Target: metal-dependent transcriptional regulator from *Eggerthella* (possibly one domain of it): MTLSESREDYLENLLILETRSGGFVRQVDMASRMGFSKASISKAMSSLSAEGYVEFRPRGLVRLSNGGTQNR

Starting binder, a nanobody (VHH), with both chains numbered sequentially as shown: EVQLVESGGGLVQTGGSLRLSCTASGSISSINVMGWYRQVPGTQYELVAGIILGRVKVYEDSVKGRFTISRDNAKNTLYLQMNSLKPEDTGMYYCAGRERGANSYSWGQGTQVTVSS

Predicted structure:
């Protein structure tokens, strides 16, 4: 069983870092926190973004989706 | 901004149960990321459990199988059912969430949970 790369683990750690920063999270901080390479984090964030869970910004910033400033 | 108020904390013996409630001032369904956090004074907040996009539940490893997060939109309330409590679960428990369109998280004032041996 590999617990360190599950989708839920990525979402959990993103939630932790997002609430501490109050905003977008640097992927390097995700890598540092989880003990993974930047490349592994980048692939996971891209996969989660394709599923609608993650938003990207320039310079490696991410956060959980549906938390933007615009609302209908 | 949404306001969050926690309740349900208290003193309980090891092995006991508590249910925490977090009531939202607005519609809880508009809060797309919510969770429970805990803190022992002098430490960082630790995520206990979260609901992401209203559907994906995440749990800290130490509480898996013992704690259950749930949301009741009709009652505007987030719950944390805590079973098989241990002394290490002792801490101040906070509810926090981010509404769609908001730039920051809203935090409650916290409810104390104390588990005696």
């Amino acid at each position: 069983m590999t617990l360190s790369e599950s989708r839920e683990d990525y979402l959990e750690n993103l939630l932790i870092l997002e609430t501490r920063s109050g905003g977008f999270v640097r992927q390097v901080d995700m890598a540092s926190r989880m003990g993974f390479s930047k490349a592994s984090i980048s692939k996971a964030m891209s996969s989660l973004s394709a599923e609608g869970y993650v938003e990207f910004r320039p310079r490696g910033l991410v956060r959980l989706s549906n938390g933007g400033t615009q609302n209908r | 901004e949404v306001q969050l108020v926690e309740s349900g904390g208290g003193l309980v013996q090891t092995g006991g149960s508590l249910r925490l409630s977090c009531t939202a001032s607005g519609s809880i369904s508009s809060i797309n990321v919510m969770g429970w956090y805990r803190q022992v004074p002098g430490t960082q907040y630790e995520l206990v459990a979260g609901i992401i996009l209203g559907r994906v539940k995440v749990y800290e490893d130490s509480v898996k199988g013992r704690f259950t997060i749930s949301r009741d939109n009709a009652k505007n309330t987030l719950y944390l059912q805590m079973n098989s409590l241990k002394p290490e679960d002792t801490g101040m428990y906070y509810c926090a969430g981010r509404e769609r369109g908001a730039n920051s998280y809203s935090w409650g004032q916290g409810t104390q949970v104390t588990v005696s041996s």

The structures here are computed, and so are the changes in binding: they are predictions, not measurements.

### Round 1: G50V, R98I, Y105V

Binding to the target after G50V, R98I and Y105V: reduced, by a wide margin in the prediction. The start remains the current lead.

In the lead, R98 in CDR3 forms a salt bridge with the target's E18 and hydrogen-bonds to the backbone of its L64, although the target's R63, also positive, is close by. Y105, also in CDR3, packs on the target's L15 and hydrogen-bonds to E18. G50 in CDR2 only grazes L15. With the changes, the model can't place these residues with confidence. A likely factor is that isoleucine and valine can't replace the charge and polar group facing E18, but the round doesn't separate the three changes.

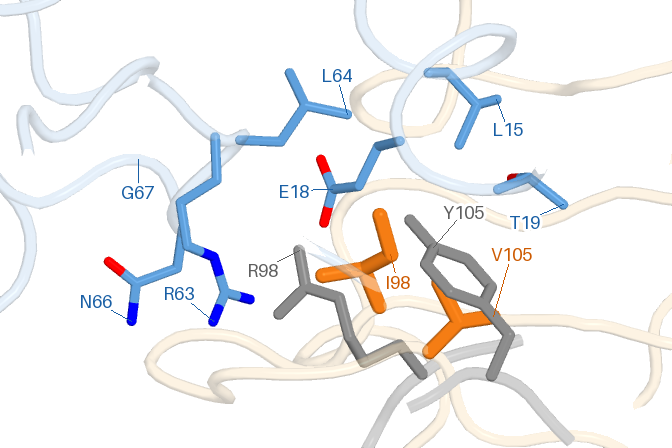
Close-up of R98I and Y105V near the target's E18, R63 and L64, with the old side chains in gray, the new ones in orange and the target's residues in blue. Here and below, any dashes link polar atoms that lie close in one sampled model; only those that persist from model to model count as bonds in the text.

### Round 2: I52N, L53T

As for I52N with L53T, the binder is predicted to end up binding worse, so the lead stays as it was.

Both residues are in CDR2. I52 packs on the target's L11 and L64, while L53 lies against Y53 and S65. Neither replacement gets a reliable position in the model. Asparagine is polar where isoleucine met two leucines, which may account for some of the loss. The share due to L53T is unknown.

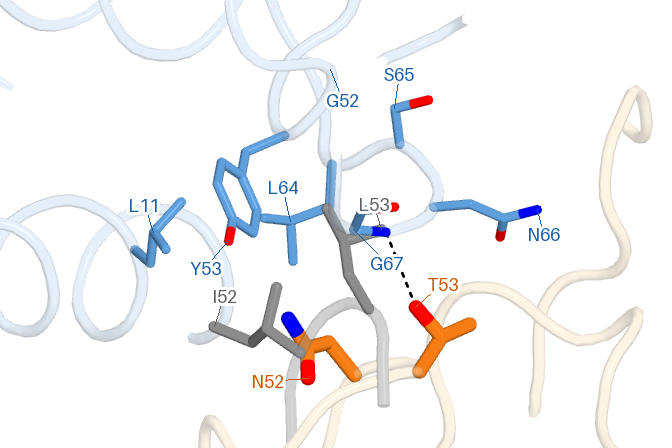
Close-up of I52N and L53T beside the target's L11, Y53, L64 and S65.

### Round 3: G101T

Introduce G101T and what you get is no predicted shift in binding. The change isn't carried forward.

G101, in CDR3, makes only slight contact with the target's N66 and T69, and T101 has no lasting contact at all. Nearby, R98 now packs on R63, and the backbone of R100 hydrogen-bonds to N66. The flat result probably reflects how little this side chain contributes in either form.

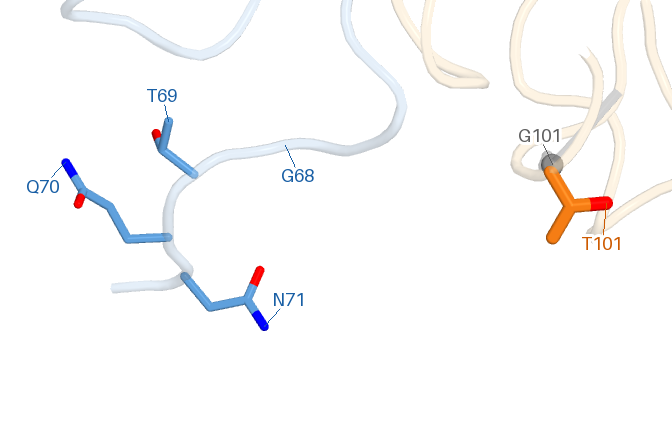
Close-up of G101T near the target's G68, T69 and Q70.

### Round 4: N32Y, V58R

Predicted affinity class for N32Y with V58R: compromised, and severely. The lead is unchanged.

N32, in CDR1, hydrogen-bonds to the backbone of the target's S65 and N66 and packs on N66. V58, in CDR2, packs on E8 and E12. Arginine could in principle pair with those two acids, yet the model finds no dependable place for it, or for Y32. One possibility is that arginine is too large for the space valine fills. The pair can't be split from this result.

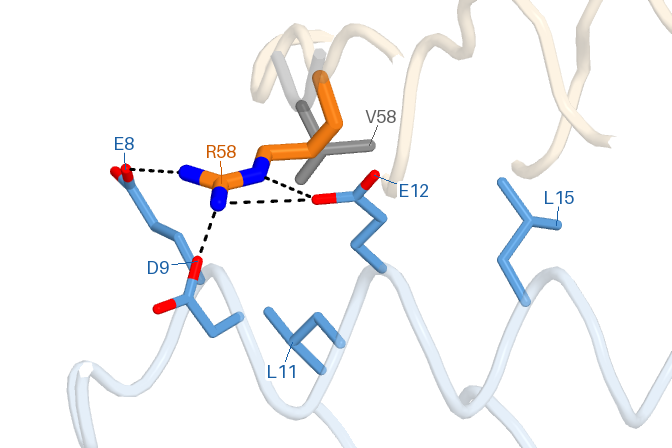
Close-up of V58R beside the target's E8, E12 and L15.

### Round 5: R98Y

Computationally, the binder carrying R98Y bound unfavorably compared with the current lead, which is kept.

This change stands alone, so the loss belongs to it. R98 is the CDR3 arginine that bridges to the target's E18 and hydrogen-bonds to the backbone of L64. Tyrosine can hydrogen-bond, but it carries no positive charge to pair with E18, which is the likely reason for the decline. The model doesn't settle on a position for Y98.

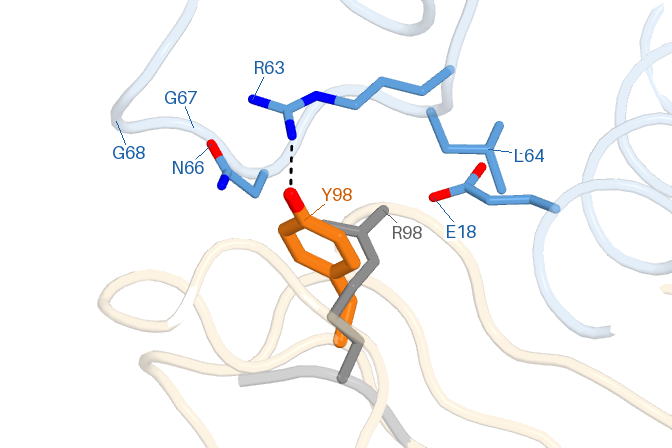
Close-up of R98Y near the target's E18, R63 and L64.

### Round 6: N32L, R98K, Y105T

Binding to the target after N32L, R98K and Y105T: reduced, according to the prediction. Nothing is carried forward.

N32 contributes hydrogen bonds to the backbone of the target's S65 and N66, R98 the salt bridge with E18, and Y105 packing on L15 plus a hydrogen bond to E18. None of the replacements is placed with confidence. Lysine keeps the positive charge at 98, so charge loss there can't be the explanation. Leucine at 32, however, can't make the side-chain hydrogen bonds asparagine did, which may be part of it.

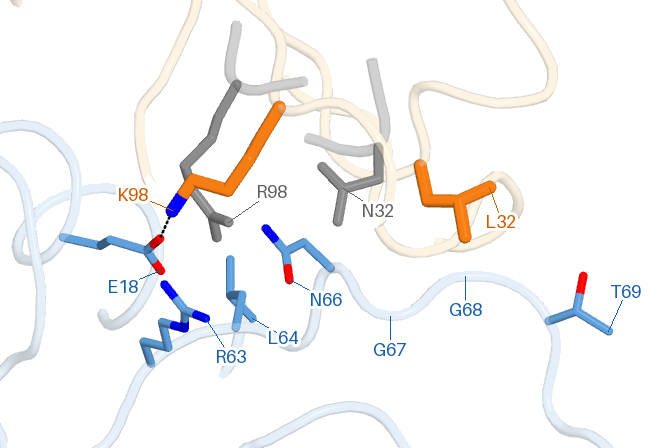
Close-up of N32L and R98K around the target's E18, L64 and N66.

### Round 7: V58N, A102H

As for V58N with A102H, the binder is predicted to end up binding much worse. The lead stands.

V58 packs on the target's E8 and E12 from CDR2, whereas A102 in CDR3 just brushes R63. Neither new residue has a trustworthy position. Asparagine is about valine's size but polar, so losing a greasy side chain at 58 may matter. The round alone can't clear A102H.

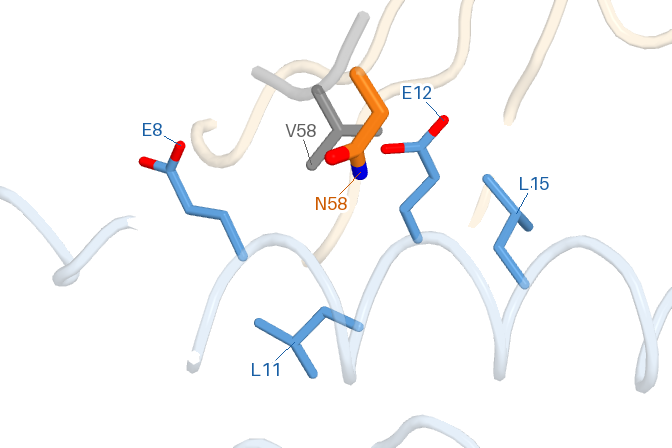
Close-up of V58N beside the target's E8, L11 and E12.

### Round 8: V33I, L53Q, N103S

Introduce V33I, L53Q and N103S and what you get is a predicted improvement in binding. All three are carried into the new lead.

In CDR1, V33 packs on the target's L64, and I33 reaches N66 as well. In CDR2, L53 packed on Y53 and S65, while Q53 hydrogen-bonds to the backbone of G52 and S65 and packs on Y53 and G67. In CDR3, position 103 touches the target only lightly before and after. R98 also gains packing on R63. The polar glutamine probably suits this loop, where backbone groups are open to hydrogen bonding, but the gain belongs to the set.

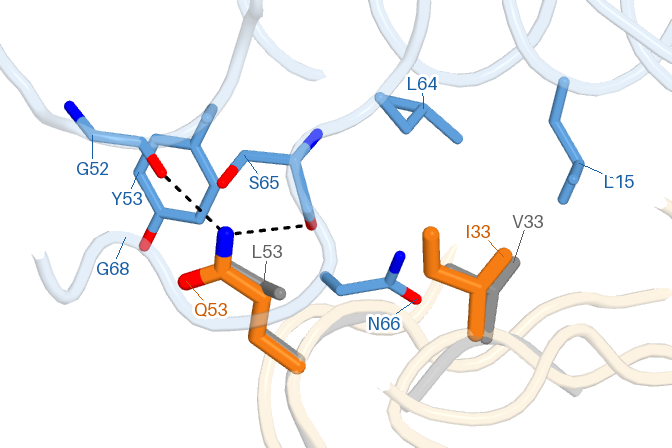
Close-up of V33I and L53Q near the target's G52, Y53, L64 and S65.

### Round 9: V56K

Predicted affinity class for V56K: improved. K56 joins the lead.

This is a single change in CDR2. V56 packed on the target's Y53. K56 still does, and it adds packing on L11 and a salt bridge with E8. Around it, Y37 gains a hydrogen bond to the backbone of L15, I52 now packs on L15 and V58 on L11, while R55 loses its hydrogen bond to Y53 and Y105 its packing on L15. A positive charge near the acidic E8 is the simplest explanation.

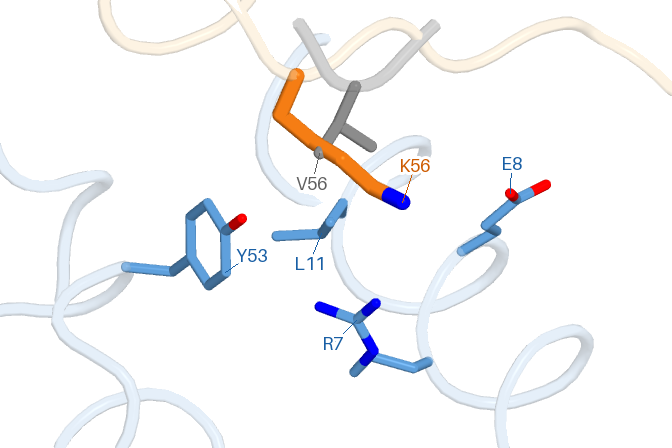
Close-up of V56K beside the target's E8, L11 and Y53.

### Round 10: I52M, V58F, S103D

Computationally, the binder carrying I52M, V58F and S103D bound far less favorably than the current lead, which is retained.

I52 now packs on the target's L11, L15 and L64, V58 on L11 and E12, and the backbone of S103 hydrogen-bonds with the backbone of G23. The model is unsure of all three replacements. Methionine and phenylalanine are both greasy, so polarity isn't the problem at 52 or 58. Phenylalanine's bulk might be, though no single change can be blamed.

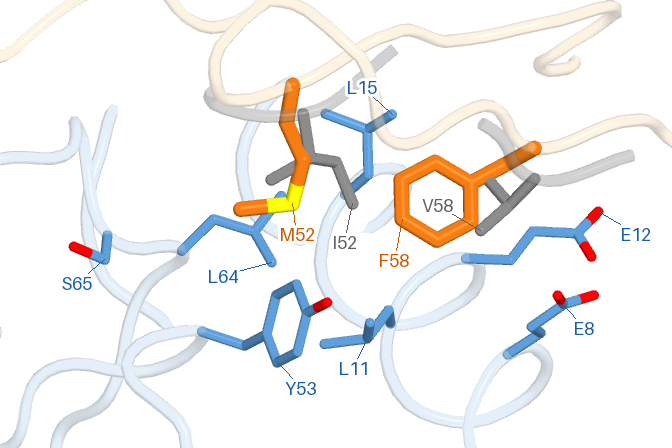
Close-up of I52M and V58F near the target's L11, E12, L15 and L64.

### Round 11: Y105W

Binding to the target after Y105W: unchanged, as far as the prediction can tell. Y105 stays in the lead.

Y105, in CDR3, hydrogen-bonds to the target's E18 and packs on E18 and T19. W105 does the same and also packs on L15, and R55 regains its hydrogen bond to Y53. Both side chains are aromatic and can hydrogen-bond, which may be why they are interchangeable here. The extra contact brings no predicted gain.

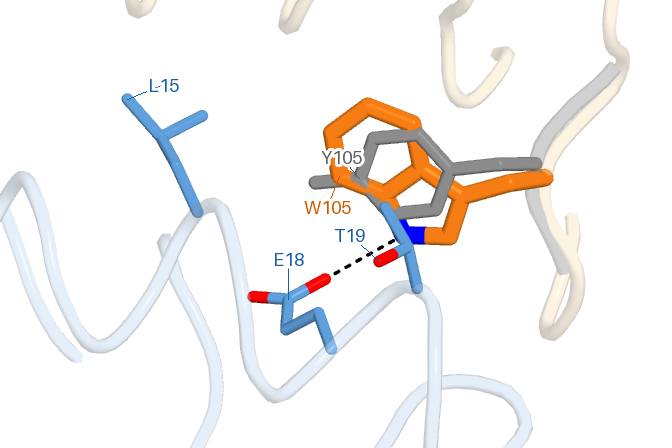
Close-up of Y105W against the target's L15, E18 and T19.

### Round 12: N32S, G50A, E99Q

As for N32S, G50A and E99Q together, the binder is predicted to end up binding much worse. The lead doesn't move.

At 32 in CDR1, serine keeps the hydrogen bond to the backbone of the target's N66 and the packing on that residue, and adds a hydrogen bond to its side chain. Position 50 in CDR2 still skims L15, and position 99 in CDR3 still skims N66. The one visible loss is Y37's hydrogen bond to the backbone of L15. That seems too little to explain so large a drop.

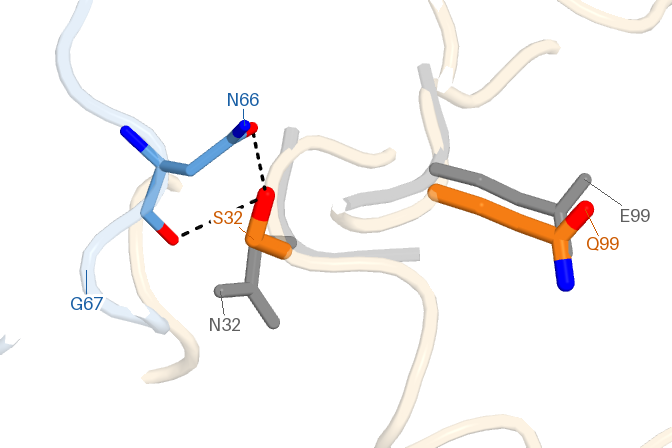
Close-up of N32S and E99Q near the target's N66 and G67.

### Round 13: I33V, I52F, S103A

Introduce I33V, I52F and S103A and what you get is a steep predicted decline in binding. The lead is kept.

I33V restores the starting residue in CDR1, where I33 packs on the target's L64. I52 rests on L11, L15 and L64, and S103 makes its backbone-to-backbone hydrogen bond with G23. None of the new residues is placed reliably. Phenylalanine is bulkier than isoleucine and may not fit among the leucines, but the three changes remain entangled.

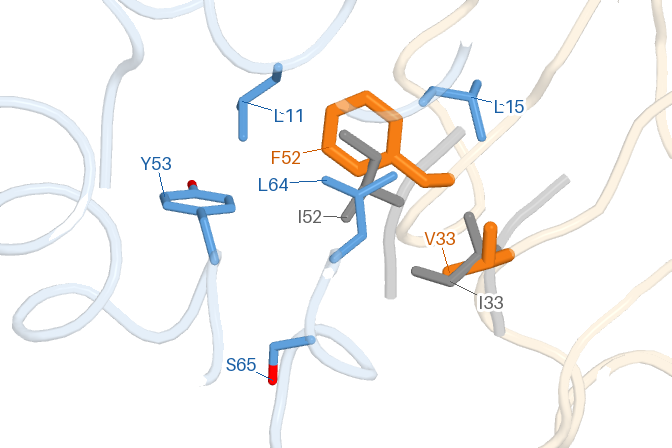
Close-up of I33V and I52F near the target's L11, L15 and L64.

### Round 14: V58M

Predicted affinity class for V58M: compromised, by a large step. V58 remains.

This change is on its own. M58 keeps V58's packing on the target's L11 and E12 and even adds L15. Elsewhere, Y37 loses its hydrogen bond to the backbone of L15, and Q53 loses both its hydrogen bond to the backbone of S65 and its packing on N66. The longer side chain may disturb its neighbors, so more contact at one position doesn't guarantee better predicted binding.

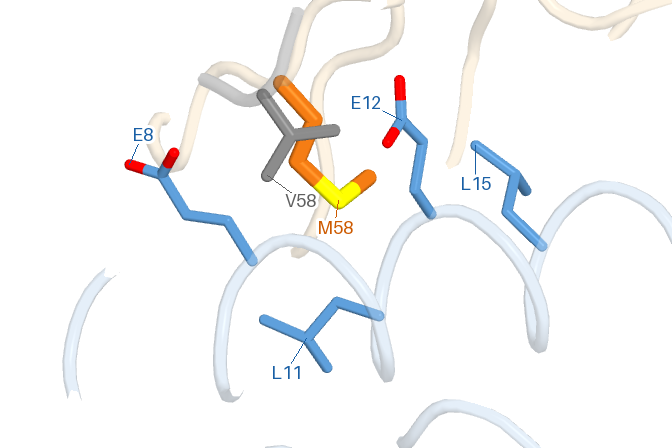
Close-up of V58M beside the target's L11, E12 and L15.

### Round 15: A102H, S103Q

Computationally, the binder carrying A102H and S103Q bound comparably to the current lead, and neither change is adopted.

Both are in CDR3. The backbone of residue 102 hydrogen-bonds to the target's R63 whether the side chain is alanine or histidine. At 103, the backbone hydrogen bond with G23 gives way to glutamine packing on F24, and R55 gains a hydrogen bond to Y53 and packing on it. These gains and losses may simply offset each other.

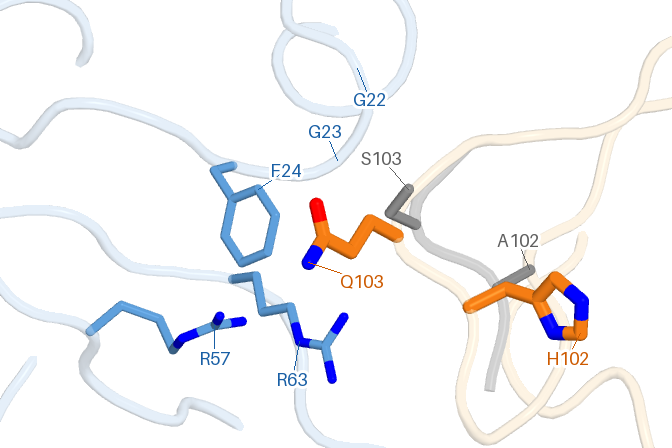
Close-up of A102H and S103Q near the target's G23, F24 and R63.

### Round 16: N32Y, R100L, G101Q

Binding to the target after N32Y, R100L and G101Q: sharply reduced in the prediction. The lead holds.

Y32 hydrogen-bonds to the backbone of the target's S65 and to N66, and packs on both. L100 packs on N66 as R100 did, with an added backbone hydrogen bond to it. Q101 finds no stable partner. Y105 regains L15, but Y37 loses its hydrogen bond to the backbone of L15, V58 its packing on L11, and A102 its backbone hydrogen bond to R63. Those losses may contribute, though the contacts don't clearly account for the size of the drop.

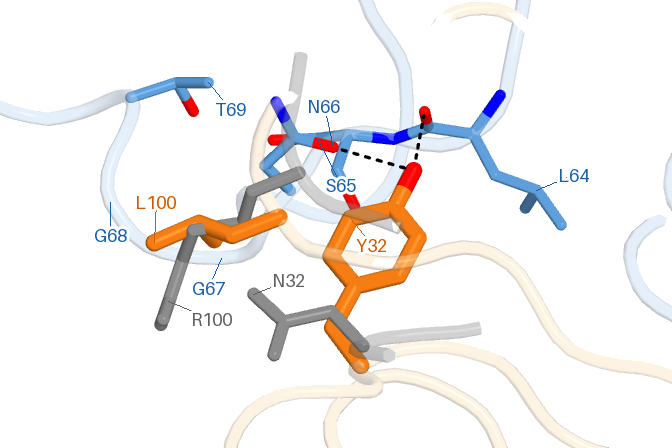
Close-up of N32Y and R100L around the target's S65, N66 and G67.

### Round 17: N32R, R100S

As for N32R with R100S, the binder is predicted to end up binding better. Both changes enter the lead.

In CDR1, R32 keeps N32's hydrogen bond to the backbone of the target's N66 and its packing there. In CDR3, R100 packed on N66, while S100 hardly meets it. In effect, the positive charge moves from one loop to the other. The contacts don't show why that helps, and the two changes can't be told apart.

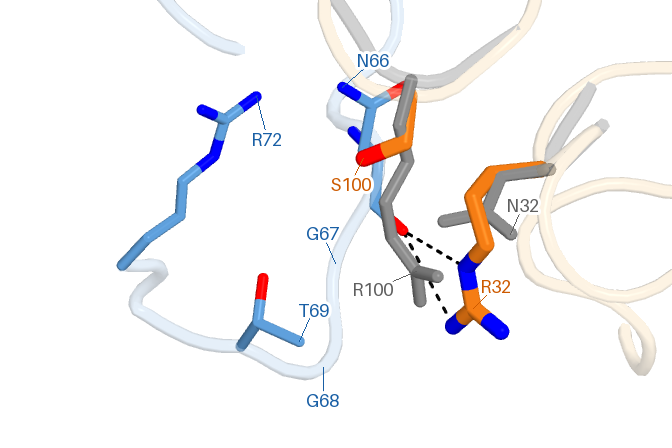
Close-up of N32R and R100S near the target's N66, G67 and T69.

### Round 18: S100Q, A102R, S103D

Introduce S100Q, A102R and S103D and what you get is a predicted improvement in binding. All three are carried forward.

These are CDR3 changes. Q100 lightly touches the target's N66 and T69, where S100 touched only N66. R102 gives up A102's backbone hydrogen bond to R63 and makes only marginal contact. S103 had just slight contacts, whereas D103 forms a salt bridge with R63 and packs on F24. Opposite charges at 103 and R63 are the likeliest source of the gain, though the set was not split.

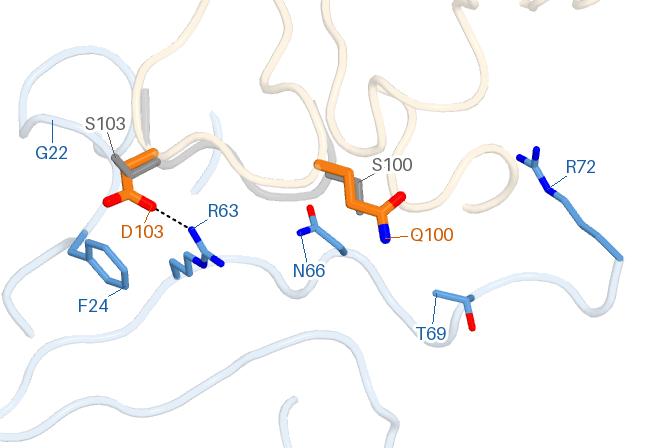
Close-up of S100Q and S103D near the target's F24, R63, N66 and T69.

### The best design

The round 18 design is the overall best, predicted to bind far better than the start. It carries N32R, V33I, L53Q, V56K, R100Q, A102R and N103D: EVQLVESGGGLVQTGGSLRLSCTASGSISSIRIMGWYRQVPGTQYELVAGIIQGRKKVYEDSVKGRFTISRDNAKNTLYLQMNSLKPEDTGMYYCAGREQGRDSYSWGQGTQVTVSS

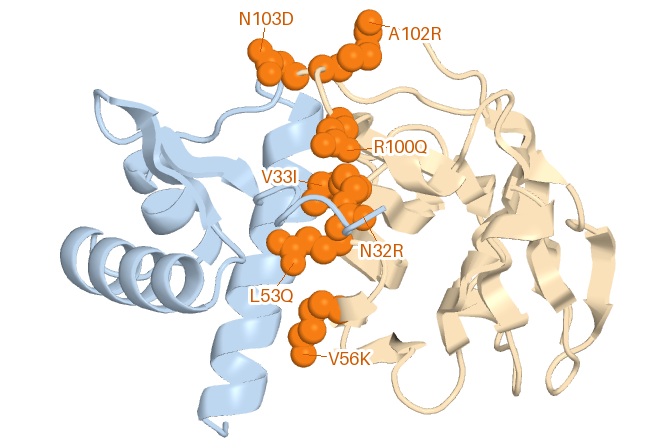
The whole final complex, with the target in pale blue, the binder in pale orange and the side chains that differ from the start as orange spheres.

### What this target wants from a binder

The predictions favor a greasy center with charged and polar contacts around it. I52 and V58 in CDR2 meet the target's L11, with I52 also on L15 and L64. Valine is the safest choice at 58: methionine alone is much worse, and arginine, asparagine and phenylalanine all appear in losing sets. At 52, asparagine, methionine and phenylalanine also lose, but always in company. Position 33 wants a small greasy residue against L64; isoleucine is in the best design, though its advantage over valine isn't isolated.

Around that center, charge matters. R98 should stay arginine, facing E18: tyrosine alone is worse, and the sets with isoleucine or lysine lose too. Lysine at 56 helps by itself, near the target's acidic E8, although the final model shows it packing on L11 and Y53 while K64 pairs with E8. An acid at 103 can pair with R63, but S103D also appears in a losing set, so its benefit is likely rather than proven.

Position 53 suits glutamine, which can reach the backbone of G52 and S65. Position 105 accepts tyrosine or tryptophan; valine and threonine there appear only in losing sets. Arginine at 32 is favored together with a change at 100, for reasons the contacts leave open. G101T is neutral, so that position offers little to gain.

The main things to avoid are larger or polar side chains at 58, loss of the arginine at 98, and judging a change by its added contacts alone.